Client: The target is a rhodanese-related sulfurtransferase from Paenibacillaceae, with the sequence: MELIKWLENYYSSNCDGDWEHGYGITICTIDNPGWSIKVNLRETPLENKRPFQKYVVERTENDWVHCRLKDGCFEAFGGPKNLNEILEFFKQWAES

The starting minibinder is: QPRITLEELVQRVLARAGGEIPTAAALIRILSEELEDESYGDGRHDMILAAYAEVRRRLRAAQ

This is the structural model for those sequences.
Amino acid sequence: MELIKWLENYYSSNCDGDWEHGYGITICTIDNPGWSIKVNLRETPLENKRPFQKYVVERTENDWVHCRLKDGCFEAFGGPKNLNEILEFFKQWAES
Amino acid sequence: QPRITLEELVQRVLARAGGEIPTAAALIRILSEELEDESYGDGRHDMILAAYAEVRRRLRAAQ
């Protein structure tokens, strides 16, 4: 399944009339340049899913990823070309 | 217990940077570490982004 389609299905499967209005998913850019991603896991099947191993990789100044769980959220940041890597990491954890 | 404020977080990060401009990855790592003992619920990500932008602004202004 294409990664973007997977994310669409994940989002839509958690929509219950409340979650997507109060929580949801945020993907935005940061100015050095890069990406930030937040997936709220509260009230989803992933809320208490464990184990989760923090994923921190710094290959170059523009090729890096920082993924963790904290405060009920999947929280990630990365370089300008690391969006796919972040989303693939989230998918692999969610399906494990 | 009072939560760390945006200004306090910015100051801690600037102190750890030691006057050099950190990479984006290093700055995010430092910010994440400084908030390890705090719980912000949904506000954590926004606090990191706000501090990230402010630290970068101050370091650029000092150049």

Consultant: Every structure and binding effect discussed here is inferred by computation, not measured.

Client: The first step changes the binder's serine 32 to isoleucine, arginine 44 to isoleucine and arginine 56 to tyrosine. Ser32 hydrogen-bonds to target Arg68, Arg44 pairs with target Glu75 close to that arginine, and Arg56 pairs with target Asp31. Worth it?

Consultant: Probably, yes. A gain in binding is predicted, so this becomes the parent sequence. Ile32 rests against target His66 and Arg68, Ile44 touches target Lys70, and Tyr56 hydrogen-bonds to target Asn32. Binder His45 gains a hydrogen bond to target Glu75. Removing a positive charge beside Arg68 may help, though no mutation is tested alone.

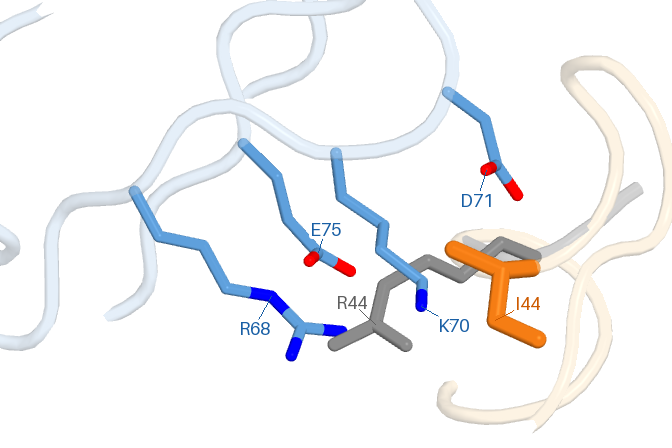
Arginine 44 to isoleucine, with the old side chain gray, the new one orange, and target Arg68, Lys70, Asp71 and Glu75 blue. Here and below, any dashes link polar atoms that lie close in one sampled model; the text goes by what most predictions agree on, which may be fewer bonds.

Client: What is the impact of alanine 25 to isoleucine with glycine 41 to tyrosine? Ala25 lies against target Glu58 and Trp64, while Gly41, in a loop, grazes target Arg42 and Asp71.

Consultant: Predicted binding strength drops sharply, and no reliable bound arrangement emerges. One or both sites may lack room for these larger side chains.

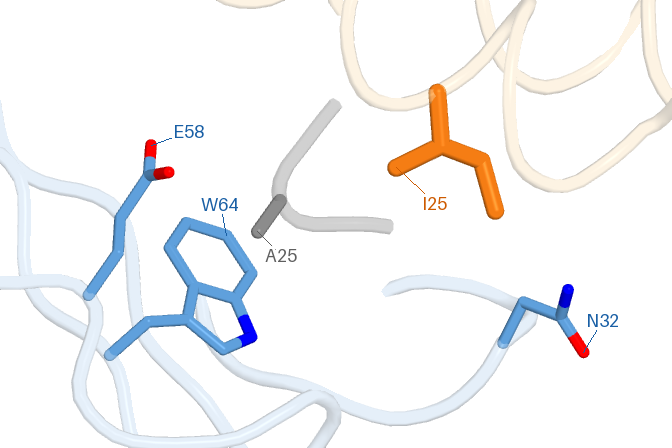
Alanine 25 to isoleucine, overlaid on the parent's pose beside target Asn32, Glu58 and Trp64.

Client: Would binding stay the same with proline 2 to arginine, isoleucine 21 to methionine and aspartate 46 to glutamate? The first two make no lasting target contact, and Asp46 just brushes target Lys38.

Consultant: No, it is predicted to increase, and all three carry forward. Glu46 forms a salt bridge with target Lys38, plausibly through its longer reach. Arg2 and Met21 still lack steady contacts, but may contribute indirectly.

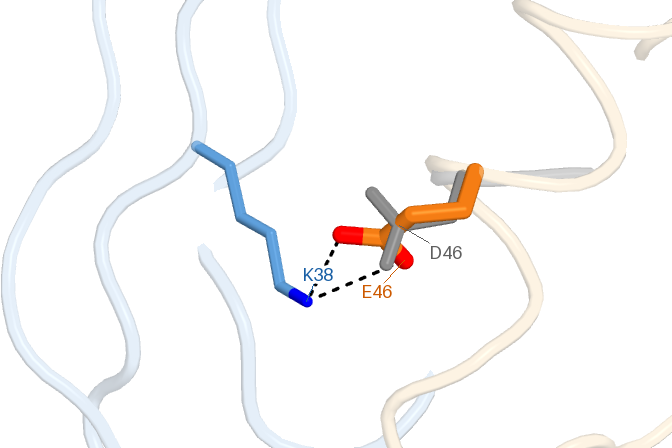
Aspartate 46 to glutamate, with target Lys38.

Client: Does combining alanine 24 to leucine, serine 39 to arginine and glycine 41 to lysine enhance binding? Ala24 touches target Asn32 and Trp64, and Ser39 hydrogen-bonds to target Asp71, which Gly41 grazes.

Consultant: No, it greatly reduces predicted binding, with no trustworthy placement. Crowding at position 24, or added positive charge near target Arg42 and Lys70, could be responsible.

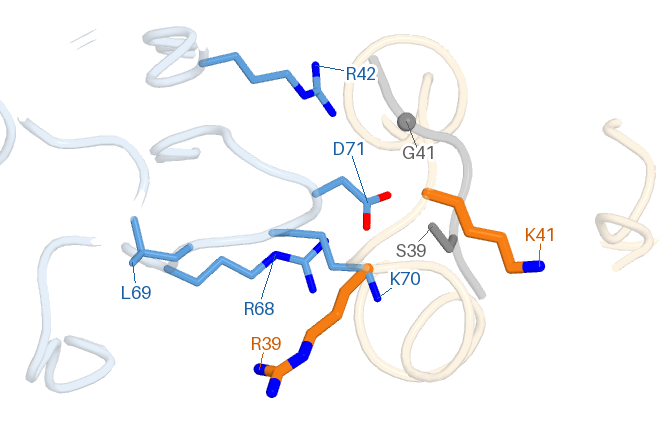
Serine 39 to arginine and glycine 41 to lysine, overlaid on the parent's pose near target Arg42, Lys70 and Asp71.

Client: Are aspartate 42 to glutamate, histidine 45 to glutamate and tyrosine 52 to isoleucine deleterious together? Asp42 bonds with target Lys38, Asn40 and Arg42; His45 sits against target Lys38, Glu75 and Phe77; Tyr52 touches target Ile30 and hydrogen-bonds to the target's Asp31 backbone.

Consultant: Yes, severely so in the prediction, and the binder's position becomes uncertain. Glu45 may repel target Glu75, and isoleucine lacks tyrosine's hydrogen-bonding hydroxyl.

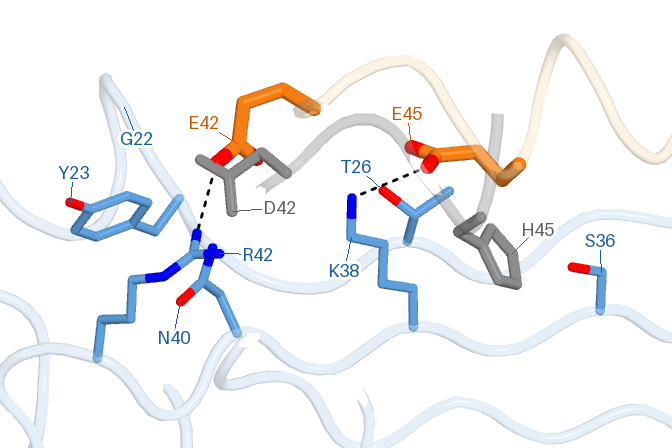
Histidine 45 to glutamate and aspartate 42 to glutamate, with target Ser36, Lys38, Asn40 and Arg42.

Client: Starting from those same contacts, does a variant with aspartate 42 to glutamate, histidine 45 to phenylalanine and tyrosine 52 to leucine lose affinity?

Consultant: Yes, predicted affinity falls. Phe45 spreads across target Ser36, Ile37, Lys38, Glu75 and Phe77, but Glu42 disengages and Leu52 keeps only target Ile30. The broader packing apparently cannot replace the lost polar bonds.

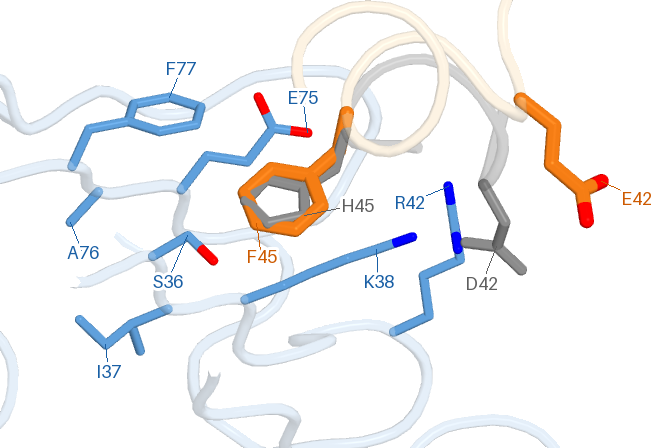
Histidine 45 to phenylalanine and aspartate 42 to glutamate, with target Lys38, Arg42, Glu75 and Phe77.

Client: Consider isoleucine 32 to threonine, histidine 45 to phenylalanine and leucine 49 to phenylalanine. Ile32 touches target His66 and Arg68, His45 bonds to target Glu75, and Leu49 skims target Ile30, Ser36 and Phe77. Worth it?

Consultant: Probably not; binding is predicted to fall steeply, without a dependable structure of the complex. Two phenyl rings a helical turn apart might crowd the target's strands, while threonine offers less nonpolar surface.

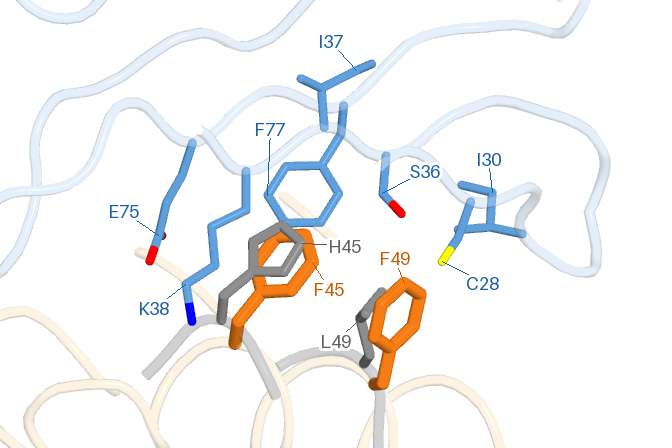
Histidine 45 and leucine 49 to phenylalanine, with target Ile30, Ser36, Glu75 and Phe77.

Client: How do isoleucine 32 to aspartate and tyrosine 56 to arginine affect binding? Ile32 leans on target His66 and Arg68, and Tyr56 bonds to target Asn32.

Consultant: Computed binding strength decreases. That is despite salt bridges from Asp32 to target Lys54 and Arg68, and from Arg56 to target Asp31. Binder His45 loses its hydrogen bond, and the new ion pairs may not repay the cost of shedding water.

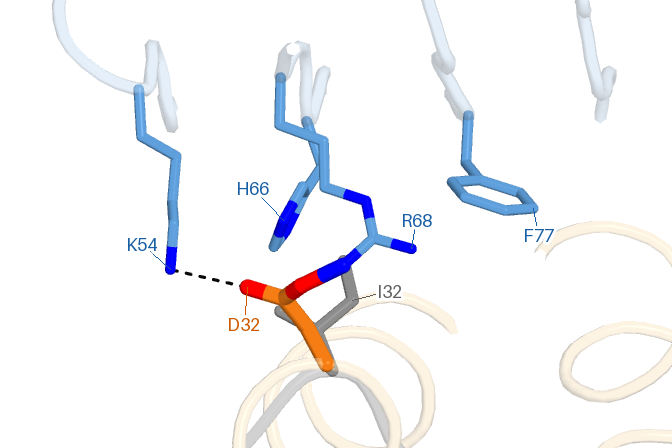
Isoleucine 32 to aspartate, with target Lys54, His66, Arg68 and Phe77.

Client: If glutamate 36 to aspartate and aspartate 37 to alanine were the only differences from the parent sequence, would binding hold steady? Glu36 has a backbone hydrogen bond with target Lys70; Asp37 has no regular target partner.

Consultant: No, it is expected to increase, and both join the parent sequence. Asp36 forms salt bridges with target Arg68 and Lys70, while Ala37 stays unengaged. The shorter acid may fit that basic pair well enough to outweigh hydrogen bonds lost from the adjoining binder loop, though Ala37 could also matter.

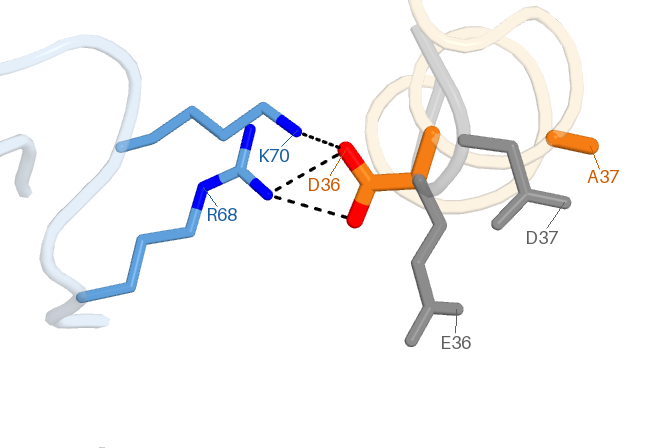
Glutamate 36 to aspartate and aspartate 37 to alanine, with target Arg68 and Lys70.

Client: Do aspartate 36 to glutamate, histidine 45 to glutamate and tyrosine 52 to asparagine enhance binding? Asp36 holds that basic pair, His45 bonds to target Glu75, and Tyr52 covers target Ile30 and Asp31.

Consultant: No, modelled binding is much weaker. Glu36 bridges only to target Arg68. Glu45 pairs with target Lys38 but sits near the target's negative Glu75, and Asn52 trades tyrosine's contacts for a hydrogen bond to target Asn32. Repulsion and lost packing are both plausible causes.

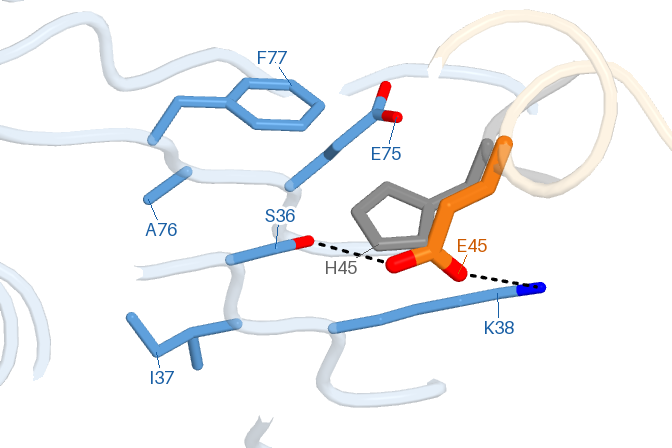
Histidine 45 to glutamate, with target Ser36, Lys38, Glu75 and Phe77.

Client: Is it harmful to change alanine 24 to methionine, isoleucine 32 to tryptophan and glycine 41 to methionine? Ala24 touches target Trp64, Ile32 meets target His66 and Arg68, and Gly41 scarcely reaches target Asp71.

Consultant: Yes, a large loss is predicted, with no convincing docked position. All three add bulk, so a poor steric fit is possible.

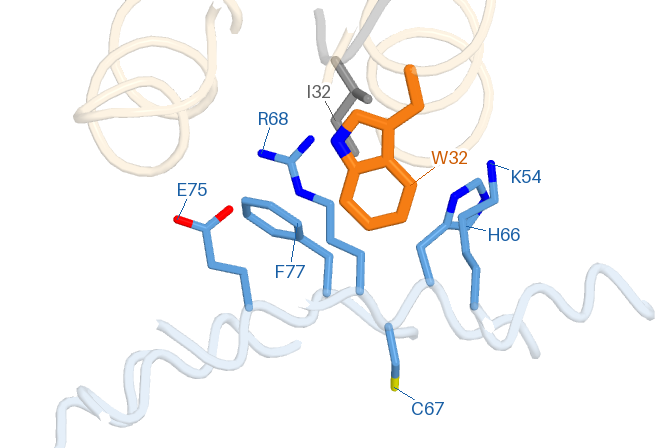
Isoleucine 32 to tryptophan, with target Lys54, His66, Arg68 and Phe77.

Client: Is affinity lost with isoleucine 44 to threonine, histidine 45 to glutamate and tyrosine 56 to glutamate? Their present target partners include Lys70, Glu75 and Asn32, respectively.

Consultant: Yes, predicted affinity falls heavily. Thr44 still touches target Lys70 and Glu56 still bonds to target Asn32, but Glu45 lies near target Glu75 and Glu56 near target Asp31. Placing acids beside acids probably hurts.

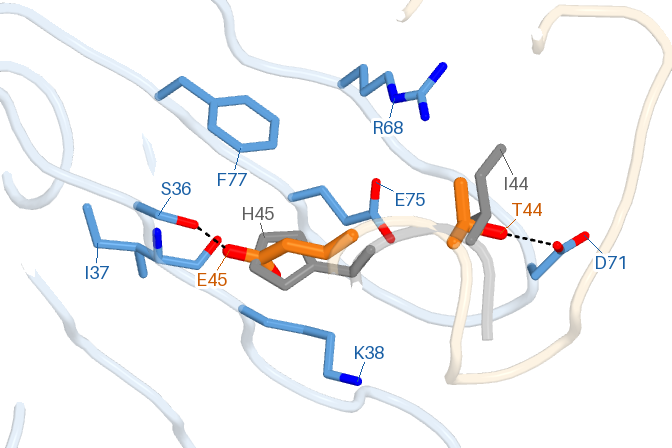
Histidine 45 to glutamate and isoleucine 44 to threonine, with target Lys38, Arg68, Glu75 and Phe77.

Client: Are arginine 29 to serine, aspartate 36 to valine and isoleucine 44 to lysine worthwhile? Arg29 pairs with target Glu58, Asp36 with target Arg68 and Lys70, and Ile44 touches that lysine.

Consultant: Probably not; binding is predicted to fall sharply, and the complex is poorly defined. Serine and valine cannot make those salt bridges, and Lys44 may restore repulsion near target Arg68.

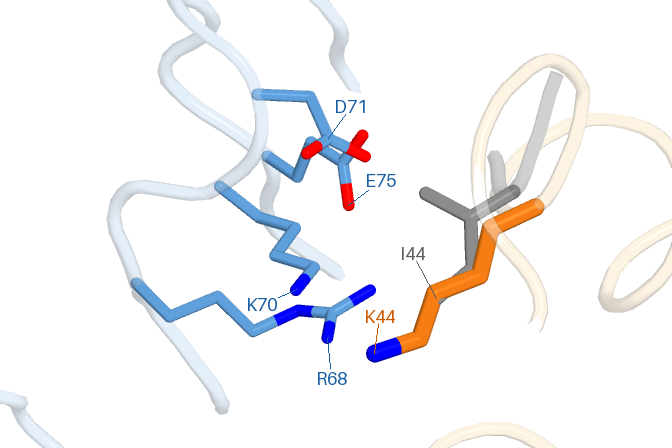
Isoleucine 44 to lysine, with target Arg68, Lys70, Asp71 and Glu75.

Client: What is the effect of arginine 29 to phenylalanine, histidine 45 to arginine and tyrosine 52 to isoleucine? On the target, these now bond to Glu58, Glu75 and the Asp31 backbone, respectively.

Consultant: Expected binding strength decreases greatly. The placement is too uncertain to show new contacts, but disturbing polar partners on both contacting helices may be too costly.

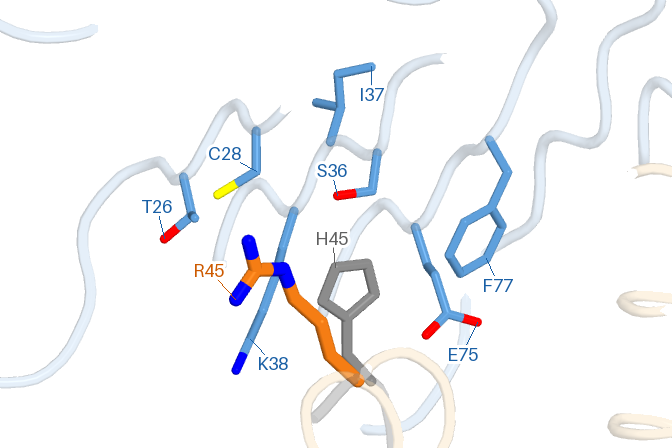
Histidine 45 to arginine, overlaid on the parent's pose near target Lys38, Glu75 and Phe77.

Client: Would binding be unchanged by isoleucine 32 to valine, aspartate 36 to proline and glycine 41 to serine? Ile32 touches target His66 and Arg68, Asp36 bridges target Arg68 and Lys70, and Gly41 grazes target Asp71.

Consultant: No, a large decrease is predicted. Val32 keeps the same partners and Ser41 remains peripheral, but Pro36 only brushes target Lys70. The missing salt bridges are a likely cost, and proline may distort the helix.

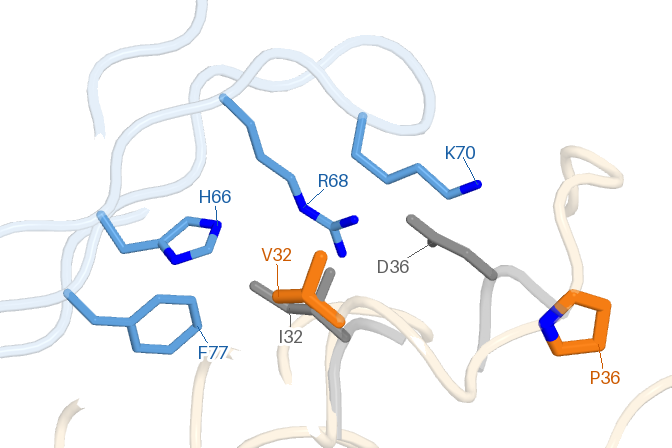
Isoleucine 32 to valine and aspartate 36 to proline, with target His66, Arg68 and Lys70.

Client: Do alanine 25 to tyrosine, isoleucine 32 to aspartate and isoleucine 44 to glutamine improve binding? Ala25 meets target Glu58 and Trp64, and the isoleucines cover target His66, Arg68 and Lys70.

Consultant: No, they strongly reduce predicted binding. Tyr25 additionally reaches target Val56, Asp32 pairs with target Lys54 and Arg68, and Gln44 hydrogen-bonds to that arginine. Binder Asp36 loses its bridge to it, and binder His45 its hydrogen bond, suggesting that the new polar contacts compete with existing ones.

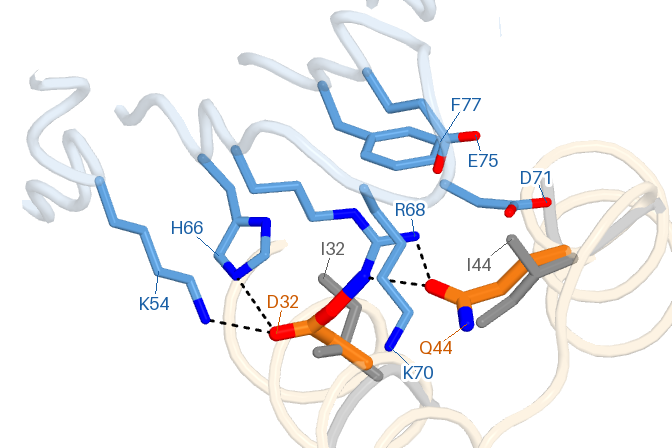
Isoleucine 32 to aspartate and isoleucine 44 to glutamine, with target Lys54, His66, Arg68 and Lys70.

Client: Is changing alanine 24, alanine 25 and isoleucine 32 all to leucine deleterious? Both alanines rest on target Trp64, and Ile32 on target His66 and Arg68.

Consultant: Yes, predicted binding is far weaker. The binder shifts: Leu24 and Leu25 make backbone hydrogen bonds with target Glu61, Leu32 reaches target Trp64 and Phe77, and binder Asp36 and Ile44 lose their hold on target Lys70. Extra bulk may lever the helix out of place.

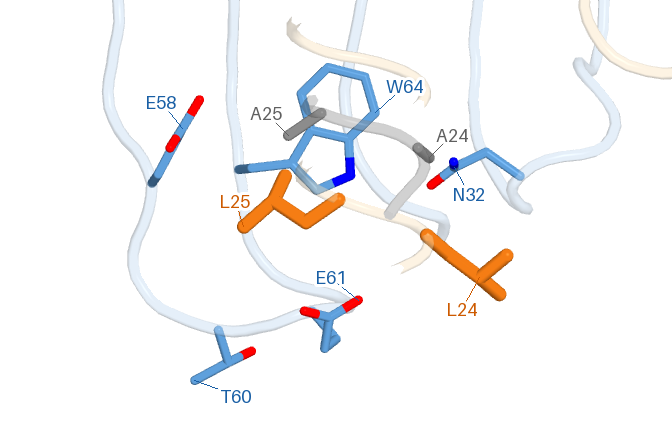
Alanine 24 and alanine 25 to leucine, with target Asn32, Glu58, Glu61 and Trp64.

Client: Which design comes out best?

Consultant: The one carrying the mutations of the first, third and ninth steps, predicted to bind far better than the start: QRRITLEELVQRVLARAGGEMPTAAALIRILIEELDAESYGDGIHEMILAAYAEVYRRLRAAQ

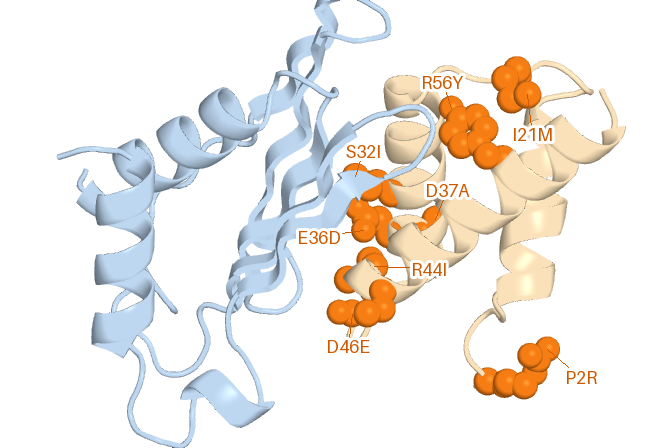
The final complex, with the target pale blue, the binder pale orange and side chains that differ from the start as orange spheres.

Client: What does this target want from a binder?

Consultant: The predictions favor two helices fitted against its strands. On one, small alanines at 24 and 25 meet target Trp64, isoleucines at 28 and 32 cover target His66, Arg29 pairs with target Glu58, and a short acid at 36 bridges target Arg68 and Lys70.

On the other, they favor uncharged Ile44 beside target Lys70, His45 bonding to target Glu75, Glu46 reaching target Lys38, and Ile48 on target Phe77. Binder Tyr52, Tyr56 and Arg60 supply packing and polar bonds along target Ile30, Asp31 and Asn32.

They disfavor bulk at binder positions 24, 25 and 41, acids at 32 and 45, and giving up Tyr52 or the Asp36 salt bridges. Because every step combines mutations, these preferences for individual positions remain inferences.